# Design review of a nanobody against a LuxR family regulator

A tyrosine on one of the target's helices meets both CDR1 and CDR3 of the starting nanobody, through side-chain packing and hydrogen bonds. The target is a LuxR family transcriptional regulator from Enterobacterales. All structures and effects on binding here are computed, not measured, and reflect a prediction model's assessment of the interface.

Target sequence: MNIENKHLELSCSGFGDKFLKYFDWNDIDVTYSRVDLINHSVRTISSNYNWVLMVWDDDLDKKVKERLIPGIQYWNNYSAEFQKTLSKTDKKEMKVDFCTQYGGVYEITSINSRKKFSSNELLELYKLRAVISDYSQHVWKDNENIILPLRADISLSQQIEDNNRDILDFHHYMRFGNIRFTRKEMITIRLLLSHCRVKEISYIQGCSEATENKRILRIKEKLGCSYTSPSGLFQALKENGITLACLESLVSYP

Starting nanobody: AVQLQASGGGFVQPGGSLRLSCAASGFTSLVGYDGWFRQAPGKEREFVSSINRGGTTTNYADSVKGRFTISRDNSKNTVYLQMNSLRAEDTATYYCAKITLELDGSERYYWGQGTQVTVSS

Structure prediction before any mutation:
């Protein structure tokens, strides 16, 4: 699919400029994608706009289901169509996906590299997913011109069953110091940290928006920030050590 | 642990040149950049120059643009600051740093030992 778009191009240029001092763009590309099974949409941003165009020109987005497995996956383990497209870039010594699932939303941070990474280097890149996600969500805020179609045939209920392991299934409650969250509260927190809106969260939880707003209020009460803005909630979560990485490490099983 | 060793300071007359070196040992970060900073007596430490890991992007404080050049040699894990057309106001202790990006988007600094640069007639 030809996805050439000036807004997409400008967003990729801005992403490259934002992180230019931290990365060597001659050696690696960083691509961040959000696959939304609820709204049937895709958002993508990359330090390399032309790589994004190539992936979509080769229709690899239609095969995205292979990539929607939480954890670390290498493109060398995907179907042959992925190998064919990867051969078109010089940054092909390693192509790795870091996938995180939050209900019907999947986030993929993907790295093209001229060289293989050590375990320490992979961990360094993995830890930066939150910074990349936060920046990308700010770029996408209120910009419908960069929403792409989900062309893969994936149902939300089927994808949840196929993955068959909710990270939180083993724990009815999680504790962070003195604070205890219910399972539904932990799911809400995870979805908020993945930048889901209340409408999306209530859909996933099978409840009204009013019910989900009451749950968010209860989370704020437990954190001691009942009257704060959404940014105040995110700050309170961080101050109590409640991060995406923390939630993944507590409930992620091999 | 990351250890940084800055060297190449000394006494020089106005208009002279010096080349500072910062050699690193220990863990090499894939993500981040290197910088030079300076601190004159009684003043706050200030940014001088930075270079990304690939050497493709450099930044300079306005006060040193056109006179100072930052570079790196990845084979030696060393960052350099070539200082030309030195002035009395360049007199300071010069520090090198490695700067990394933390999970919350904040920067973390790993500082080297300082090297003294004195520009006086």
């Amino acid at each position: 699919m030809n996805i050439e778009n000036k807004h997409l191009e400008l967003s990729c240029s801005g992403f490259g400029d934002k992180f230019l001092k931290y990365f060597d763009w001659n050696d690696i590309d960083v691509t961040y994608s959000r696959v939304d099974l609820i709204n049937h949409s895709v958002r993508t941003i990359s330090s390399n706009y032309n790589w994004v165009l190539m992936v979509w020109d080769d229709d690899l987005d239609k095969k995205v289901k292979e990539r929607l497995i939480p954890g670390i996956q290498y493109w060398n383990n995907y179907s042959a169509e992925f190998q064919k497209t990867l051969s078109k870039t010089d940054k092909k010594e390693m192509k790795v996906d870091f996938c995180t699932q939050y209900g019907g939303v999947y986030e993929i941070t993907s790295i093209n590299s001229r060289k293989k990474f050590s375990s320490n280097e992979l961990l360094e890149l993995y830890k930066l997913r939150a910074v990349i996600s936060d920046y990308s969500q700010h770029v996408w805020k209120d910009n419908e011109n960069i929403i792409l179609p989900l062309r893969a045939d994936i149902s939300l209920s089927q994808q949840i069953e196929d993955n068959n392991r909710d990270i939180l299934d083993f724990h009815h409650y999680m504790r962070f110091g003195n604070i205890r969250f219910t399972r539904k509260e932990m799911i809400t927190i995870r979805l908020l940290l993945s930048h889901c809106r209340v409408k999306e969260i209530s859909y996933i939880q099978g409840c009204s928006e009013a019910t989900e707003n009451k749950r968010i209020l209860r989370i704020k009460e437990k954190l001691g920030c009942s009257y704060t803005s959404p940014s105040g909630l995110f700050q309170a979560l961080k101050e109590n050590g409640i991060t995406l990485a923390c939630l993944e490490s507590l409930v992620s099983y091999p | 642990a990351v250890q940084l060793q800055a060297s190449g300071g000394g006494f020089v007359q106005p208009g002279g040149s010096l080349r500072l070196s910062c050699a690193a040992s220990g863990f090499t970060s894939l993500v981040g950049y290197d910088g030079w900073f300076r601190q004159a007596p009684g003043k706050e430490r200030e940014f001088v120059s930075s270079i990304n890991r690939g050497g493709t992007t450099t930044n300079y404080a306005d006060s040193v643009k056109g006179r100072f050049t930052i570079s790196r040699d990845n084979s030696k894990n060393t960052v350099y600051l070539q200082m030309n057309s030195l002035r009395a106001e360049d007199t300071a202790t010069y520090y090198c740093a490695k700067i990394t990006l933390e999970l919350d988007g904040s920067e973390r600094y790993y500082w080297g030992q300082g090297t003294q640069v004195t520009v006086s007639s």

Numbering runs sequentially along each chain, not by an antibody scheme. The tyrosine is target Tyr22, in a stretch from Phe19 to Phe23 that forms one part of the site. The other part runs from target Phe117 through a helix bearing Glu121, Glu124, Leu125, Lys127 and Leu128. Each round mutates the template, meaning the best design so far, and is compared with it.

Round 1. Ser29 to Asn in CDR1 comes with Thr57 to Ala in CDR2. The serine hydrogen-bonds to target Glu124, and the threonine grazes target Leu20. The double variant is predicted to bind more strongly and becomes the template. Asn29 only brushes Glu124, while Ala57 rests against Leu20. A better nonpolar fit may outweigh the lost hydrogen bond, but neither mutation can be credited alone.

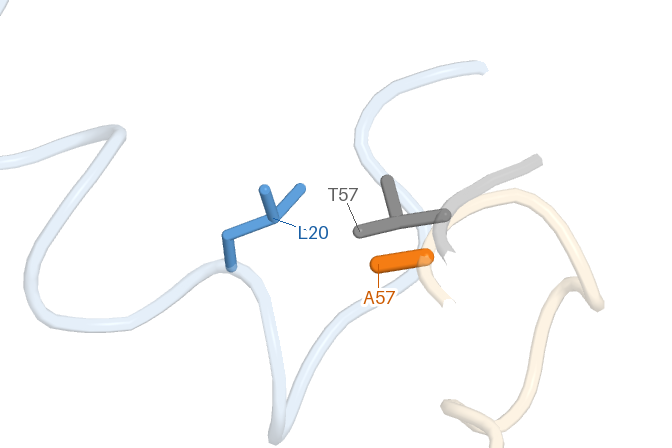
Thr57 to Ala beside target Leu20, with the old side chain in gray, the new one in orange and the target's residues in blue. The close-ups each come from a single predicted structure, whose polar contacts are dashed; the text goes by what most predictions agree on, which may be fewer bonds.

Round 2. Leu103 to Pro changes a CDR3 residue that lies against target Lys127. With proline, the binder holds the target more firmly in the model, and the mutation is carried forward. Pro103 meets the same lysine, so the contacts do not explain the gain. Proline restricts the backbone and may steady the loop.

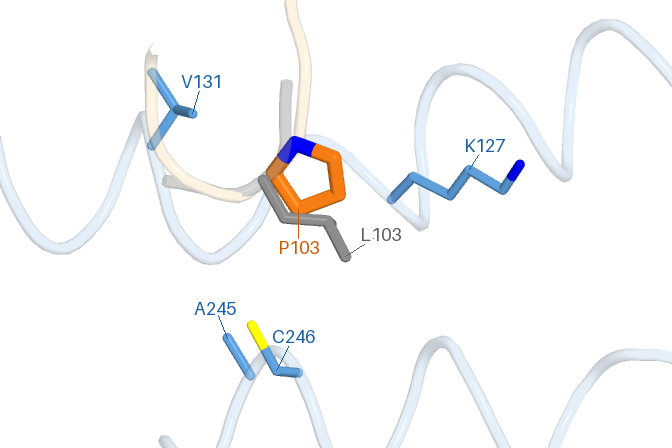
Leu103 to Pro, with target Lys127, Val131, Ala245 and Cys246.

Round 3. Leu30 to Asn puts an amide in CDR1 where the leucine nestles among target Phe117, Glu121 and Leu125. I'd call this a predicted loser for binding, and the template keeps leucine. Asn30 makes only glancing contact with target Glu124, and binder Val31 loses its packing on that residue. A polar group seems a poor substitute on this largely hydrophobic patch.

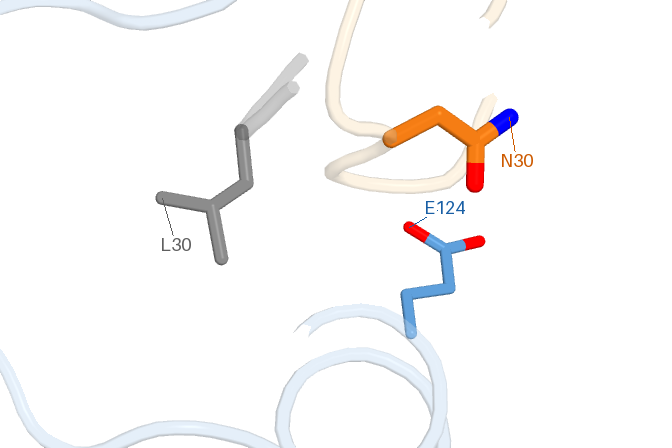
Leu30 to Asn near target Glu124, with the old binder laid onto the new pose.

Round 4. Leu101 to Tyr alters a CDR3 side chain that sits against target Phe19, Tyr22, Leu128 and Val131. The variant is expected to bind far less strongly and is dropped. The model cannot place it on the target with confidence. The likely reason is that this hydrophobic cluster has no room for a longer, rigid ring tipped with a hydroxyl.

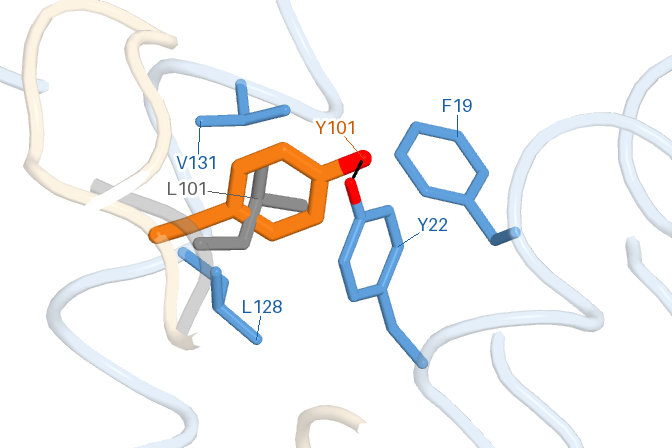
Leu101 to Tyr, with target Phe19, Tyr22, Leu128 and Val131.

Round 5. Tyr33 to Trp enlarges a CDR1 ring that leans on target Lys21 and Tyr22. With tryptophan, the modelled binder holds on about as firmly, so the template stands. Trp33 covers the same two residues, which suggests that either aromatic face will serve and that the extra area adds little.

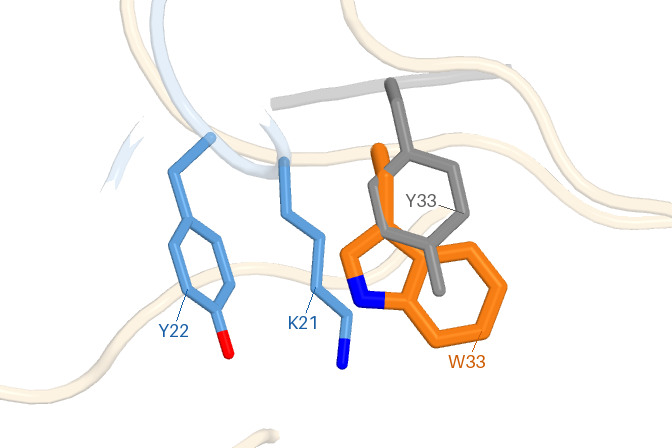
Tyr33 to Trp, with target Lys21 and Tyr22.

Round 6. Glu102 to Leu removes a CDR3 charge at the fringe of target Leu128 and Val131. I'd call it neutral for predicted binding, and it is not kept. The leucine is just as marginal a contact, apparently too far from these hydrophobic residues to profit from matching their chemistry.

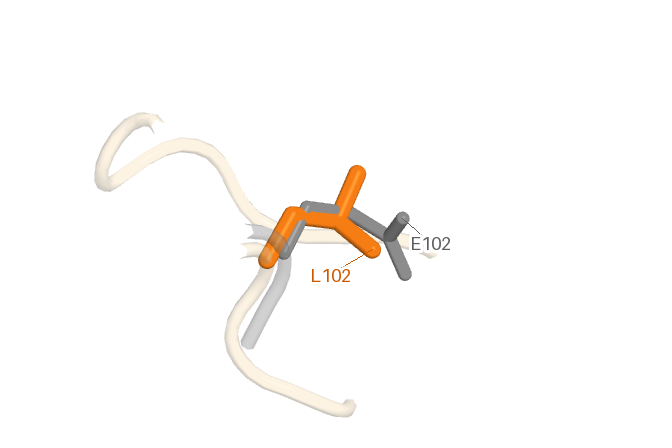
Glu102 to Leu, with no target residue close enough to draw.

Round 7. Gly32 to Arg adds a long, charged side chain where the CDR1 backbone hydrogen-bonds to the backbone of target Tyr22. The variant is computed to bind far less strongly, and glycine stays. No reliable pose emerges. With the two main chains so close, arginine probably cannot be accommodated without pushing them apart.

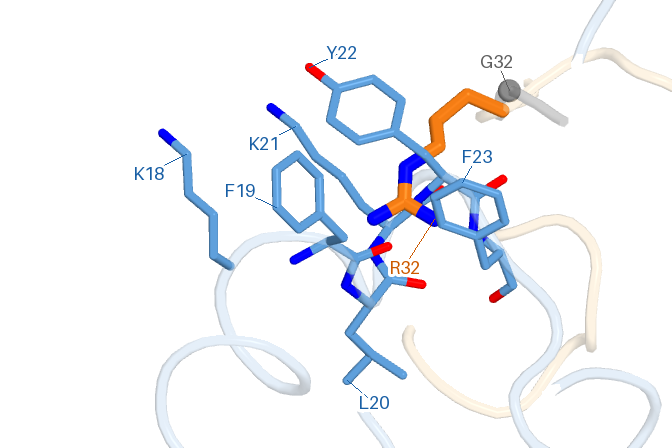
Gly32 to Arg, laid onto the earlier design's pose, with target residues Lys18 through Phe23.

Round 8. Asn52 to Phe in CDR2 is paired with Gly105 to Ala in CDR3. The asparagine hydrogen-bonds to the target backbone at Leu20 and Phe23 and rests on Lys21, while the glycine skims target Val131. With both mutations, the binder is predicted to hold less firmly, and neither is kept. The pose is different: Phe52 lies on target Tyr22 and Leu128, while Ala105 contacts target Tyr135 and makes a backbone hydrogen bond to target Lys18. Losing the asparagine's hydrogen bonds is a plausible cause, though the two mutations cannot be separated.

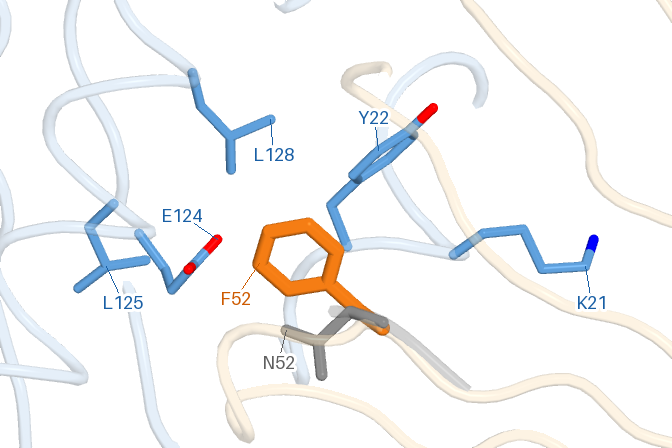
Asn52 to Phe, with target Lys21, Tyr22, Glu124, Leu125 and Leu128, and the old binder laid onto the new pose.

Round 9. Asp104 to Glu lengthens an acidic CDR3 residue that only just reaches target Val131. I'd call this neutral for computed binding, and the template is unchanged. Glu104 finds no lasting partner on the target, as might be expected of a position at the edge of the interface.

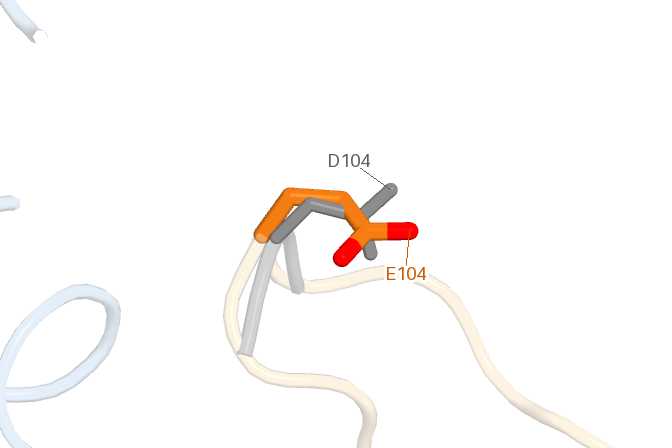
Asp104 to Glu, with no target residue near enough to show.

Round 10. Leu30 to Ile in CDR1 is combined with Asp104 to Glu in CDR3. The leucine covers target Phe117, Glu121 and Leu125, and the aspartate grazes target Val131. The variant is expected to bind about as strongly and is not adopted. Ile30 retains all three contacts and adds a backbone hydrogen bond to target Glu124, while Glu104 brushes target Lys238. Since Asp104 to Glu is neutral alone, isoleucine appears to be a fair substitute, with similar size and hydrophobicity.

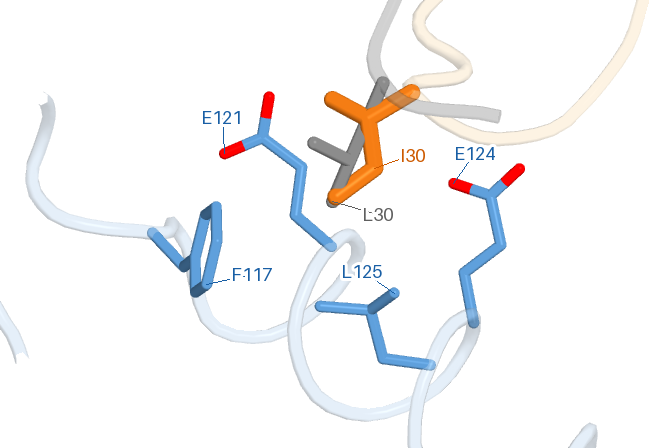
Leu30 to Ile, with target Phe117, Glu121, Glu124 and Leu125.

Round 11. Ala57 to Pro changes the CDR2 residue resting on target Leu20. With proline, the binder holds about as firmly in the prediction, and alanine stays. Pro57 has no stable contact, but binder Asn29 gains a hydrogen bond to target Glu124 and binder Thr58 settles against target Lys21. These gains may offset the loss.

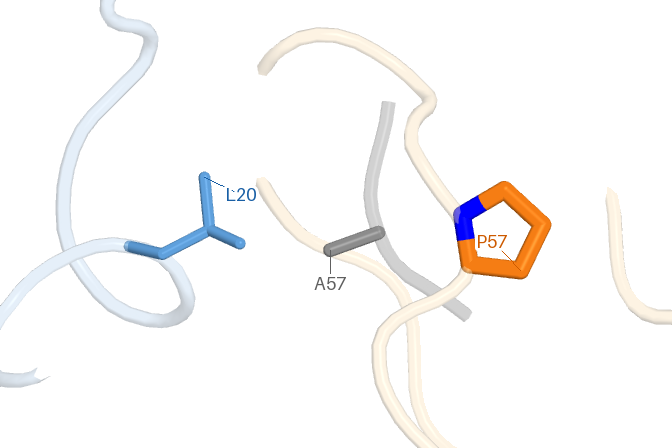
Ala57 to Pro, with target Leu20.

Round 12. Leu30 to Gly removes the CDR1 side chain that covers target Phe117, Glu121 and Leu125. I'd call it a loser for modelled binding, so leucine remains. Gly30 scarcely reaches target Glu124, and binder Val31 again loses its packing there. Taken with asparagine and isoleucine, this suggests that position 30 needs hydrophobic bulk.

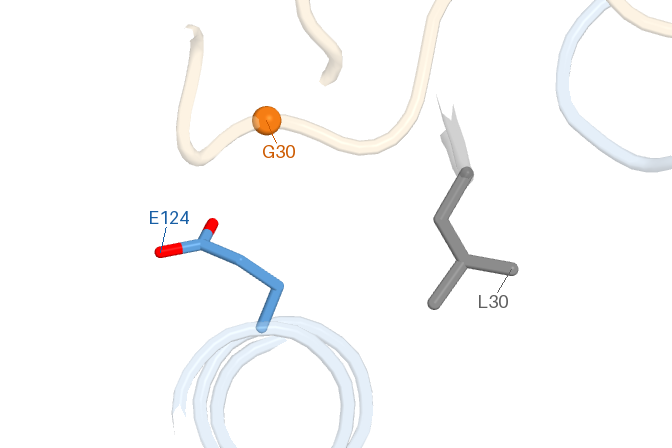
Leu30 to Gly near target Glu124, with the old binder laid onto the new pose.

Round 13. Arg53 to Pro replaces a CDR2 residue that forms a salt bridge with target Glu121 in the starting design but only brushes target Asp24 in the template. The proline variant is predicted to bind more strongly and becomes the template. Its ring sits against target Tyr22 and Phe23. The gain plausibly comes from trading a flexible, little-used charge for compact packing on aromatic residues, perhaps with a stiffer loop.

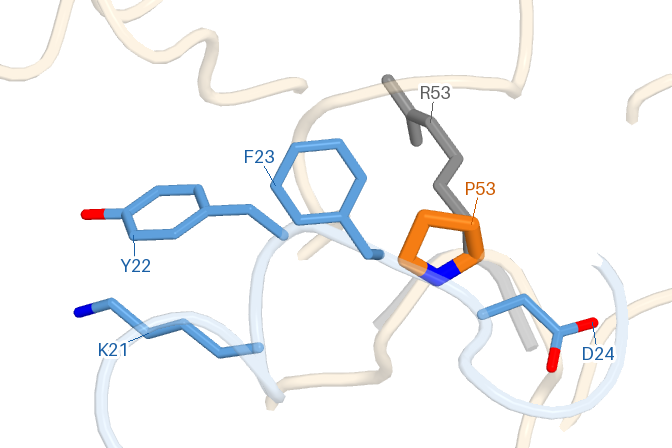
Arg53 to Pro, with target Lys21, Tyr22, Phe23 and Asp24.

Round 14. Thr28 to Met changes a CDR1 residue that lies against target Glu121 and hydrogen-bonds to target Glu124. With methionine, the binder is expected to hold about as firmly, and threonine is retained. Met28 makes no persistent contact. However, binder Phe27 now meets target Asn120, and binder Asn29 both packs against and hydrogen-bonds to Glu124, so the neighbors seem to compensate.

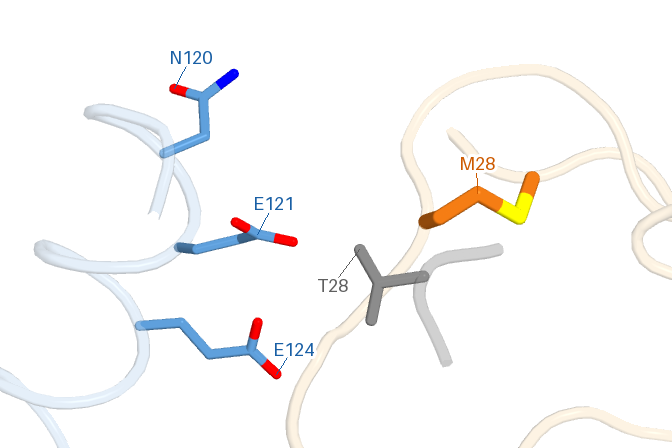
Thr28 to Met, with target Asn120, Glu121 and Glu124.

Round 15. Gly32 to Ala adds a methyl group where CDR1 pairs with the backbone of target Tyr22. I'd call it neutral for predicted binding, and the template keeps glycine. The hydrogen bond between the backbones survives. Set beside the arginine result, this suggests that there is room here for a small side chain but not a large, charged one.

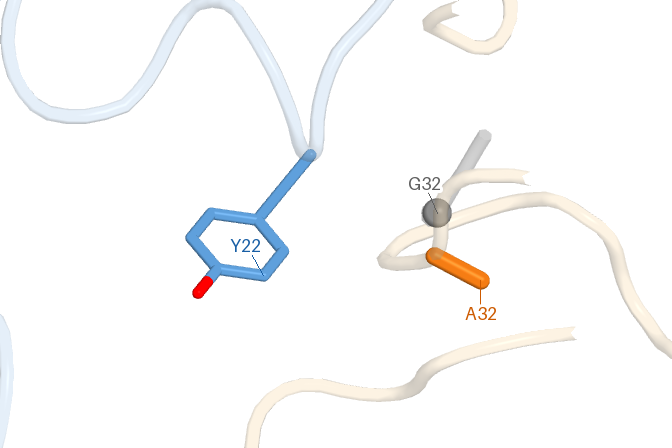
Gly32 to Ala, with target Tyr22.

Round 16. Glu107 to Gln neutralizes a CDR3 residue that forms a salt bridge with target Lys21 and both hydrogen-bonds to and rests on target Tyr22. The variant is computed to bind far less strongly and is set aside. The pose shifts, leaving Gln107 without a consistent contact. Because glutamine is nearly the same size as glutamate, the missing charge is the likely cause.

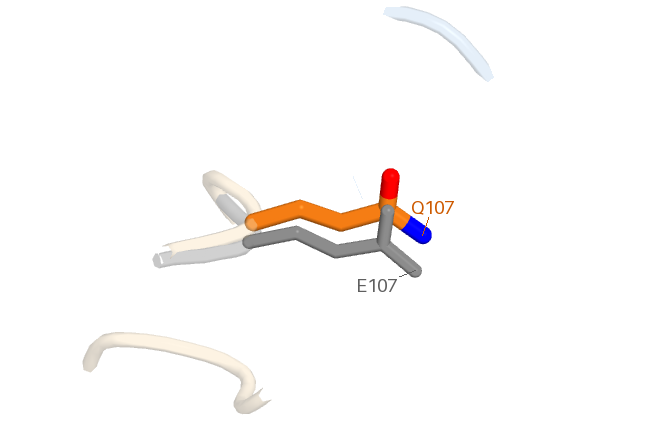
Glu107 to Gln, with the old binder laid onto the new pose and no target residue close enough to draw.

The best design overall is the template from round 13, carrying Ser29 to Asn, Arg53 to Pro, Thr57 to Ala and Leu103 to Pro. It is predicted to bind far better than the starting nanobody, and its interface is modelled with confidence.

Final nanobody: AVQLQASGGGFVQPGGSLRLSCAASGFTNLVGYDGWFRQAPGKEREFVSSINPGGTATNYADSVKGRFTISRDNSKNTVYLQMNSLRAEDTATYYCAKITLEPDGSERYYWGQGTQVTVSS

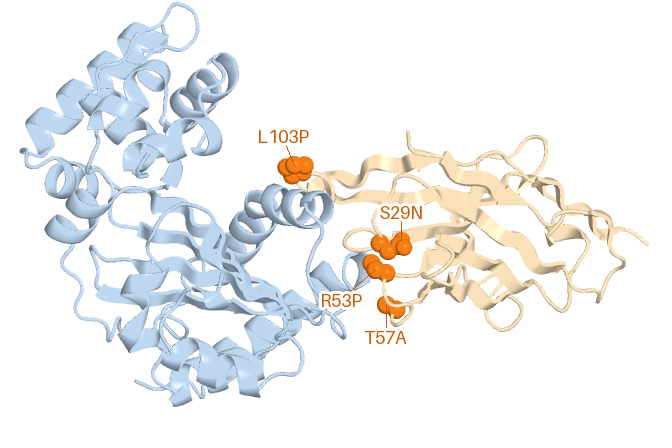
The whole final complex, with the target in pale blue, the binder in pale orange and the side chains that differ from the start as orange spheres.

The predictions favor a binder that surrounds target Tyr22 and covers the hydrophobic surface beside it. Binder positions 30, 32, 101 and 107 have the clearest requirements. Position 30 suits leucine or isoleucine against target Phe117 and Leu125, and position 32 suits glycine or alanine where the backbones pair. Position 101 favors leucine among target Phe19, Tyr22 and Leu128, and position 107 favors glutamate opposite target Lys21.

Prolines at binder positions 53 and 103 each improve predicted binding, and either tyrosine or tryptophan serves at 33. Binder Asn52 is worth keeping for its hydrogen bonds to the target backbone, though the evidence comes from a double mutation, as does the gain with Asn29 and Ala57. Binder positions 28, 57, 102 and 104 tolerate the substitutions tried. The changes to avoid, on these predictions, are a polar or absent side chain at 30, a large charged one at 32, a bulky ring such as tyrosine at 101, and loss of the negative charge at 107.